# A nanobody against GrpE, step by step

The target is the bacterial nucleotide exchange factor GrpE.

Target sequence: MSQLPVIQVPKTFLSILNHLYEIEKKLALHGDPGNASRNVEKIKDAFREEGVFYEDPSGQPFKETRTDLDATISGQSTENLVVAEVIKPVIRAGLTELSRVVQKGIVVVQSKEIGDEK

Starting nanobody, numbered sequentially along the chain: QVQLQESGGGLVQPGGSLRLSCAASGFEIRYYTMYWVRQAPEKGLEWVSTIENGKGKTYYKDSVKGRFTVSRDNAKNTLYLQMNSLKPEDAAQYYCATRDYDDGNVFYRGQGTQVTVSS

Structure prediction before any mutation:
């Protein structure tokens, strides 16, 4: 019986995926006249075929029970925390339901004020 | 309470089209990666399509690429799967899915909607 497809993910894969995430975010923020996002998509496809991918938790609720994030709280309130900034994405290995966290997301969370969108 | 409810399945002839809907409640789909998966009788669960949060990048299983289109309407909190050029092998119970962010690692699916393709 073989193990689940959780490969030992080389540190090099994590490093490449972290940089790829940063490139993707910069393209979204600053524009992409040369369509470099197409190249980002192809590289993401290649890693997904290897069973490794990143996820961006921006805007998601944060609760102490989450095991996929390493969070720093910004501000004074600890009520209704949401992910305000993503320093590193969550990186997972495996397929769909069988994927496991191989890198916790490193995030800044802050209270969502009354009247803010969730 | 997180809920996902699929609809729009039915009986269609080969080459026909269907549009599936997934109404979400209890969370805002705009912040989450959303998935379509399917299960045919006597087969395991099969990934079909992904749409990321943010810009909404999409990914498709090779066998459906060019025929299926995943999309979402954040204002209606609804995920869609447009299925064109349907083939007998596409017949399955279709589910939308997402990760349970209260627990962090649990994966939710709805009850599904049946797609049947017959001549």
């Amino acid at each position: 019986m073989s193990q689940l497809p959780v490969i030992q993910v080389p540190k090099t894969f994590l490093s490449i995926l972290n940089h790829l995430y940063e490139i993707e975010k910069k393209l979204a923020l600053h524009g992409d006249p040369g369509n470099a996002s197409r190249n980002v998509e192809k590289i993401k496809d290649a890693f997904r075929e290897e069973g490794v991918f990143y996820e961006d938790p921006s805007g998601q609720p944060f609760k102490e029970t989450r095991t996929d994030l390493d969070a720093t709280i910004s501000g004074q309130s600890t009520e209704n925390l949401v992910v305000a900034e993503v320093i590193k994405p969550v990186i997972r290995a495996g397929l769909t339901e069988l994927s496991r966290v191989v890198q916790k997301g490193i995030v800044v969370v802050q209270s969502k004020e009354i009247g803010d969108e969730k | 309470q997180v809920q996902l409810q699929e609809s729009g399945g039915g009986l269609v002839q080969p080459g026909g089209s269907l549009r599936l809907s997934c109404a979400a409640s209890g969370f805002e789909i705009r912040y989450y990666t959303m998935y379509w998966v399917r299960q045919a009788p006597e087969k395991g669960l099969e990934w079909v399509s992904t749409i990321e949060n943010g810009k909404g990048k999409t990914y498709y299983k090779d066998s459906v690429k060019g025929r299926f289109t995943v999309s979402r309407d954040n204002a209606k909190n609804t995920l869609y799967l447009q299925m064109n050029s349907l083939k007998p092998e596409d017949a399955a119970q279709y589910y939308c899915a997402t990760r349970d962010y209260d627990d962090g690692n649990v994966f939710y699916r709805g009850q599904g909607t049946q797609v049947t393709v017959s001549s």

All structures and outcomes here are computed rather than measured, with the effect of each substitution inferred from a predicted complex.

## Step 1: Positions 52 and 105

Changing E to Y at position 52 and N to M at position 105 is predicted to be damaging. In the starting nanobody, our initial template, E52 in CDR2 forms a salt bridge with target K44, while N105 in CDR3 hydrogen bonds to target R92.

Tyrosine removes a negative charge near target E24 but gives up the salt bridge, and methionine is a poor hydrogen-bond partner. Either loss could explain why the variant has no reliable pose. The template stays as it is.

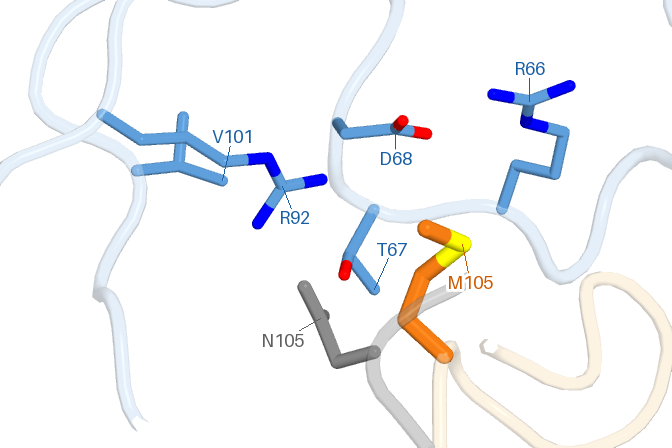
N to M at position 105 near target R92 and V101, with the old side chain in gray, the new one in orange and target residues in blue. The close-ups each come from a single predicted structure, whose polar contacts are dashed; the text goes by what most predictions agree on, which may be fewer bonds.

## Step 2: Positions 30 and 31

With R to G at position 30 and Y to F at position 31, predicted affinity is far lower. In the template's CDR1, R30 only grazes target E117 and K118. Its neighbor Y31 rests against target G59 and hydrogen bonds through its backbone to target Q60.

Phenylalanine could in principle do both jobs, whereas glycine may loosen the loop. However, the variant's placement is uncertain, and this step cannot separate the substitutions. Neither is kept.

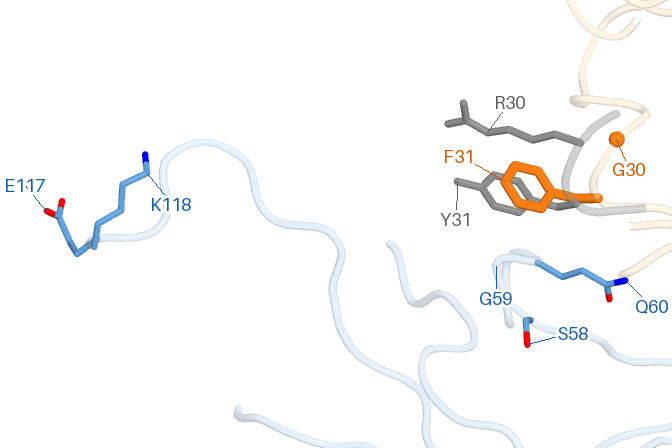
R to G at position 30 and Y to F at position 31, with target G59, Q60, E117 and K118.

## Step 3: Position 99

Substituting R to E at position 99 is expected to hurt badly. The template's R99, in CDR3, forms a salt bridge with target E55, hydrogen bonds to target S99 and lies against target R92 despite their shared positive charge.

Glutamate might look like a better neighbor for that target arginine, but it is shorter, cannot donate the same hydrogen bonds and could repel target E55. No convincing complex emerges, and the nanobody keeps R99.

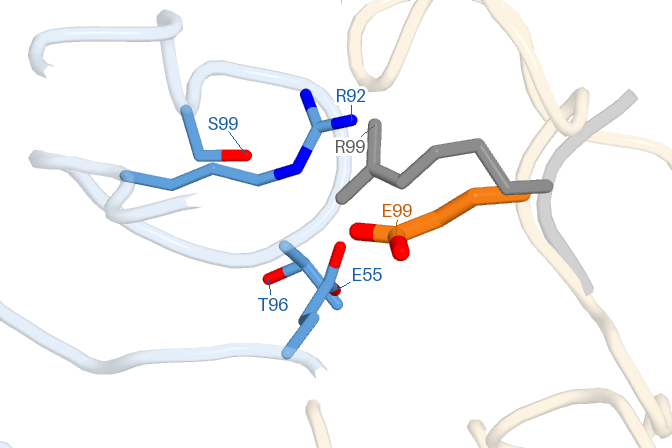
R to E at position 99, laid onto the template's pose, with target E55, R92, T96 and S99.

## Step 4: Position 52

Predicted affinity is lower after E to D at position 52. Aspartate preserves the negative charge but is one carbon shorter, so it may struggle to reach target K44, the glutamate's salt-bridge partner. The modelled pose is too uncertain to confirm this, and the template is unchanged.

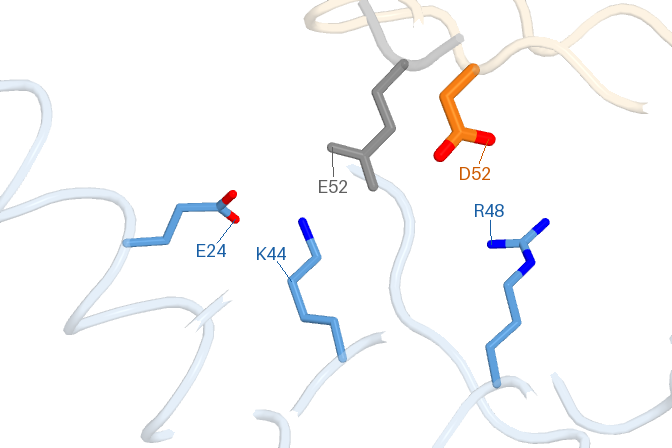
E to D at position 52, with target E24, K44 and R48.

## Step 5: Position 105

Changing N to D at position 105 is predicted to be advantageous. The asparagine's hydrogen bond to target R92 becomes a salt bridge. Aspartate has nearly the same size and shape, so it probably adds charge attraction without needing extra room.

Contacts also appear elsewhere: nanobody W47 settles against target T96, and nanobody Y101 meets target D68 and hydrogen bonds to target E55. This variant becomes the template.

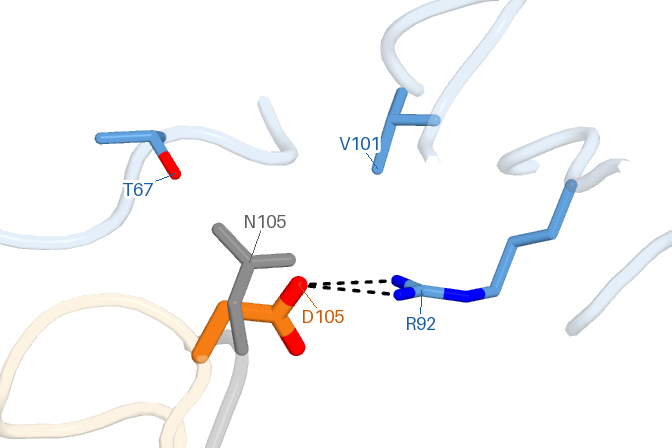
N to D at position 105, with target T67, R92 and V101.

## Step 6: Position 104

The substitution G to N at position 104 is expected to hurt. This CDR3 glycine just brushes target T65 and T67, and asparagine finds no consistent partner on GrpE. Such faint contacts explain little. The loop may need a backbone shape that glycine adopts more easily than other residues. The template retains G104.

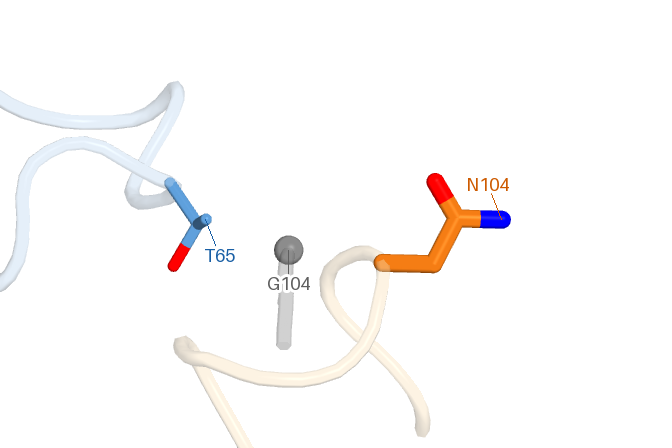
G to N at position 104, beside target T65.

## Step 7: Position 105

Going from D to W at position 105 is predicted to be severely damaging. Tryptophan can stack against arginine, but it cannot replace the aspartate's salt bridge to target R92, and its large ring may not fit. The nanobody can no longer be placed with confidence, so D105 stays.

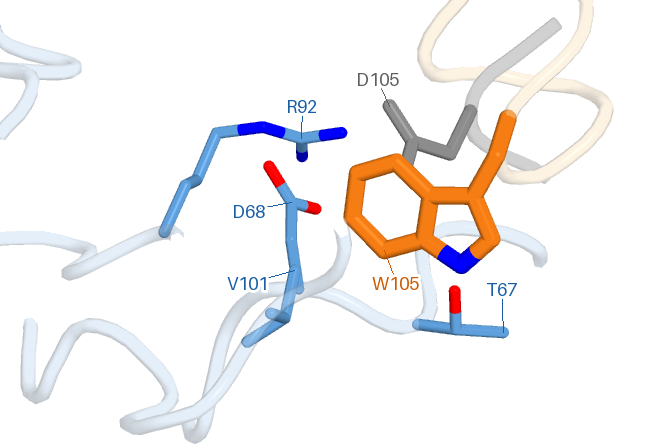
D to W at position 105, with target T67, D68, R92 and V101.

## Step 8: Position 52

After E to R at position 52, predicted affinity is much lower. In the current template, E52 forms salt bridges with both K44 and R48 on a target helix. Arginine would put a positive charge beside them, probably turning attraction into repulsion. The variant lacks a dependable pose and is set aside.

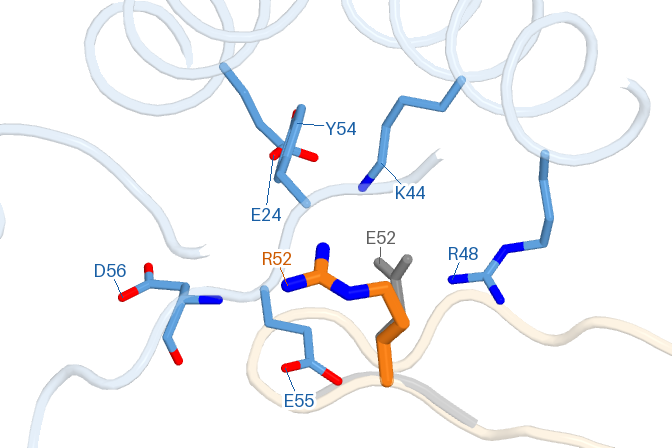
E to R at position 52, overlaid on the template's pose, with target residues including E24, K44 and R48.

## Step 9: Position 52

Made on the template carrying D105, E to D at position 52 is predicted to be highly damaging. The salt bridges at stake now involve target R48 as well as K44, and the aspartate variant again has no well-defined placement. Together with step 4, this suggests that reach matters here as well as charge. Glutamate remains.

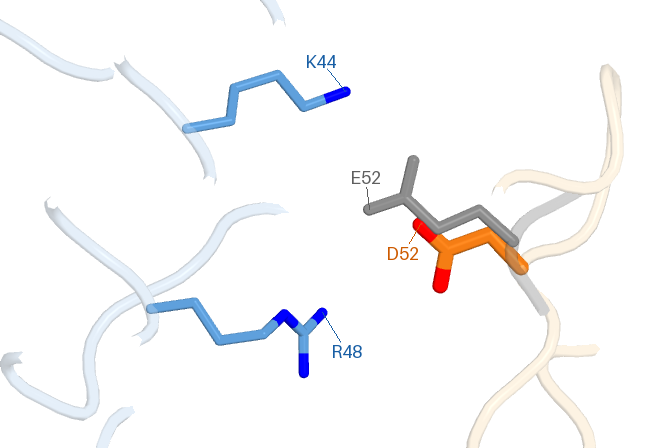
E to D at position 52, with target K44 and R48.

## Step 10: Position 99

Changing R to H at position 99 is expected to hurt considerably. The template's arginine now lies along target R92 and hydrogen bonds to target S99 and the backbone of target T96. Histidine is shorter and mostly neutral, and probably cannot span these partners. Its own contacts cannot be read from the uncertain complex, and the substitution is dropped.

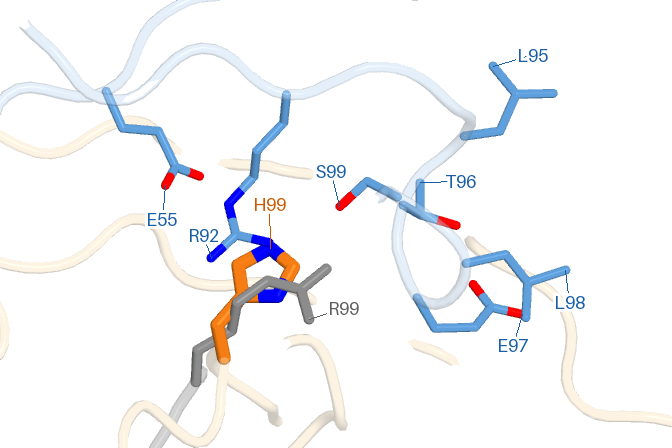
R to H at position 99, with target residues including E55, R92, T96 and S99.

## Step 11: Positions 101 and 102

Pairing Y to D at position 101 with D to K at position 102 leaves predicted affinity far lower. In the template's CDR3, Y101 hydrogen bonds to target E55 and nestles among target Q60, R66 and D68. Next to it, D102 forms a salt bridge with target K63 and a backbone hydrogen bond to target T65.

Aspartate at 101 would replace a broad ring with a negative charge near acidic residues, while lysine at 102 would face another lysine. Either could account for the loss of a clear pose, and neither is carried forward.

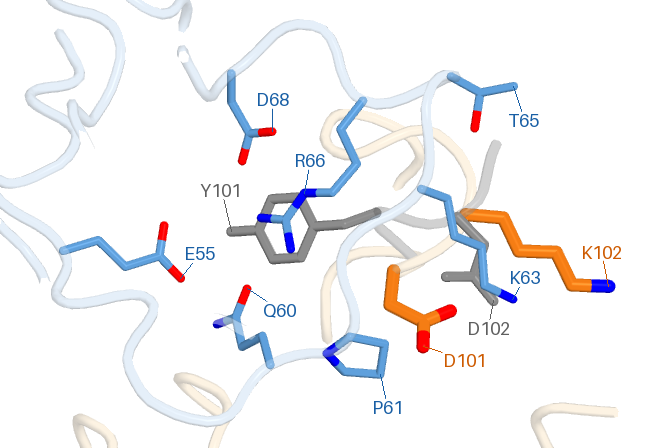
Y to D at position 101 and D to K at position 102, with target residues including E55, K63, R66 and D68.

## Step 12: Positions 99 and 105

Together, R to A at position 99 and D to S at position 105 are predicted to be very damaging. Both template residues engage target R92. Alanine removes the long side chain that lies against it and bonds to target T96 and S99, and serine removes the charge behind the salt bridge. The resulting complex is poorly defined, and each substitution's share is unknown. The template stands.

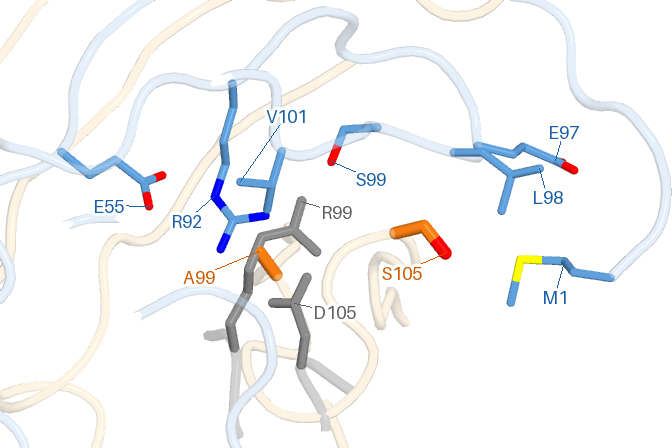
R to A at position 99 and D to S at position 105, with target residues including E55, R92, S99 and V101.

## Step 13: Position 107

The substitution F to Y at position 107 is expected to hurt a great deal. The template's F107, in CDR3, leans against target E97. Tyrosine adds only a hydroxyl, yet the variant has no trustworthy pose. The contacts do not explain so large an effect, though the hydroxyl may lack room or a bonding partner. F107 is retained.

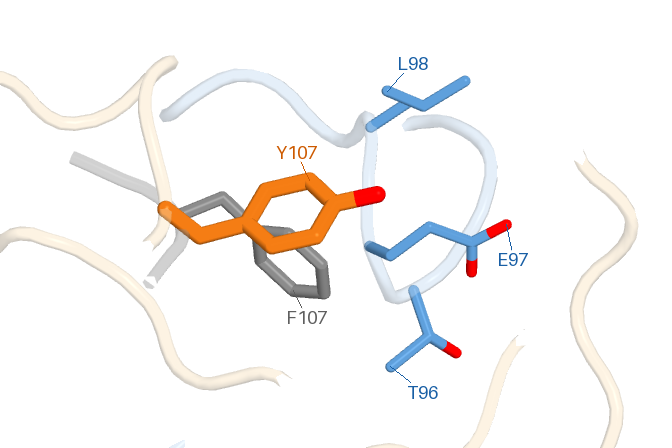
F to Y at position 107, with target T96, E97 and L98.

## Step 14: Position 104

Predicted affinity is sharply lower with G to T at position 104. Glycine has only marginal contact with target T65 and T67, but replacing it leaves the binding arrangement unresolved. As with asparagine in step 6, the cause may be crowding or backbone strain, which threonine's branched side chain could worsen. The template keeps its glycine.

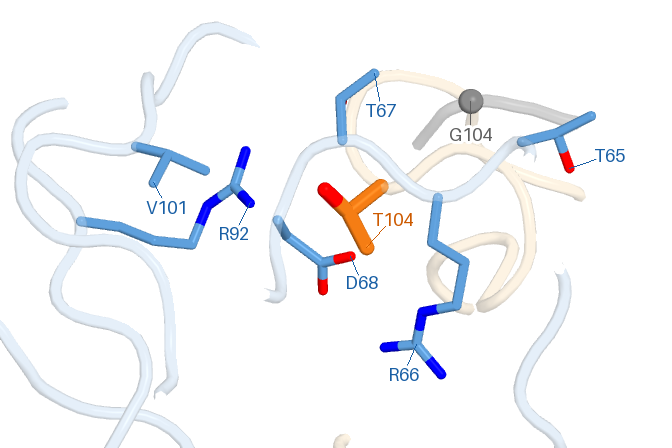
G to T at position 104, superimposed on the template's pose, with target residues including T65, T67 and R92.

## Step 15: Position 103

Changing D to Y at position 103 is expected to help. Both the old and new side chains at this CDR3 position only skim target T65. Nearby, nanobody Y101 gains a backbone hydrogen bond to target T65 and loses its hydrogen bond to target E55.

That exchange does not clearly explain the gain. Removing a negative charge between nanobody D102 and D105 may ease repulsion within the loop. Y103 joins the template.

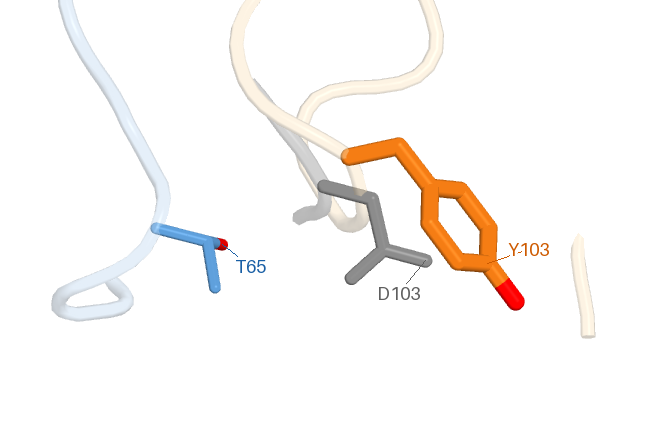
D to Y at position 103, beside target T65.

## Step 16: Positions 31 and 100

The combination of Y to F at position 31 and D to L at position 100 is predicted to be advantageous. Nanobody F31 preserves the contact with target G59 and the backbone hydrogen bond to target Q60. At position 100 in CDR3, neither residue touches GrpE consistently.

The differences appear next door. Nanobody R99 now rests against target E97, and nanobody Y101 hydrogen bonds to target E55 and R92 while giving up its backbone bond to target T65. Leucine may reshape the loop, but neither substitution can be credited alone. The result also hints that glycine at position 30 is the problem in step 2, although the templates differ. F31 and L100 are both carried forward.

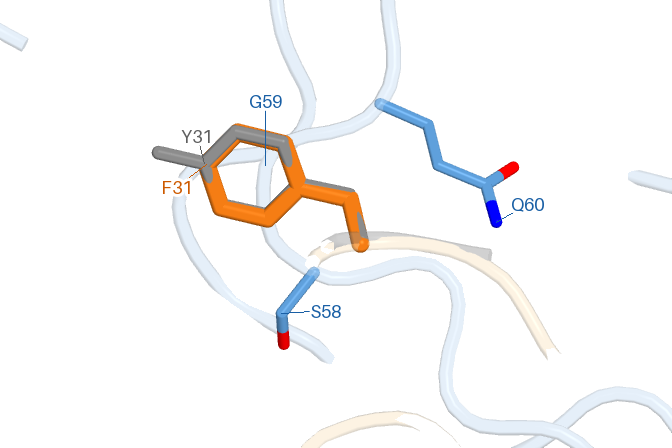
Y to F at position 31, with target S58, G59 and Q60.

## Step 17: Positions 57 and 99

With K to A at position 57 and R to T at position 99, predicted affinity is much lower. The template's K57, in CDR2, lies across target E41 and K44 and forms a salt bridge with target D45. Its R99 fits against target R92 and E97, hydrogen bonding to target S99 and the backbone of target T96 and E97.

Short, neutral replacements are unlikely to maintain either network, and no credible pose results. Their separate effects are unknown, and the template is unchanged.

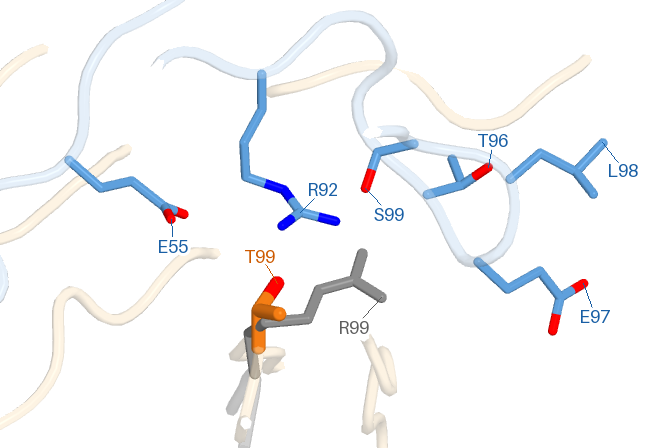
R to T at position 99, with target residues including R92, T96, E97 and S99.

## What GrpE wants from a binder

The best design in the series is the template from step 16, with far higher predicted affinity than the start and a confidently modelled interface. It carries Y to F at position 31, D to L at position 100, D to Y at position 103 and N to D at position 105.

Final sequence: QVQLQESGGGLVQPGGSLRLSCAASGFEIRFYTMYWVRQAPEKGLEWVSTIENGKGKTYYKDSVKGRFTVSRDNAKNTLYLQMNSLKPEDAAQYYCATRLYDYGDVFYRGQGTQVTVSS

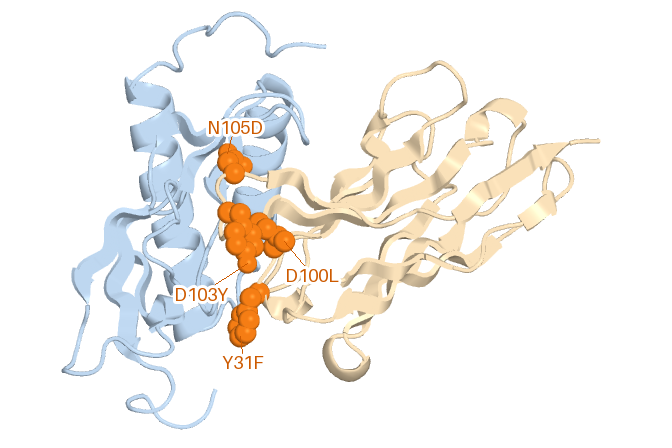
The whole final complex, with GrpE in pale blue, the nanobody in pale orange and side chains that differ from the start as orange spheres.

The predictions favor charged side chains of a particular length: glutamate at nanobody position 52 for target K44 and R48, aspartate at 105 for target R92, and arginine at 99 to reach the target loop from T96 to S99. Nanobody K57 and D102 add salt bridges to target D45 and K63, respectively, though neither is varied alone.

Aromatic residues supply much of the remaining modelled interface, with phenylalanine at 31 against target G59, tyrosine at 101 bonding to target E55 and R92, and phenylalanine at 107 against target T96 and E97. Where CDR3 has little direct contact, the predictions prefer tyrosine at 103, glycine at 104 and, at least alongside F31, leucine at 100.

They argue against reversing or removing the paired charges, shortening the nanobody's R99, placing a large hydrophobic residue at 105 or adding a side chain at 104. Even conservative substitutions deserve caution, since both E to D at position 52 and F to Y at position 107 are expected to hurt.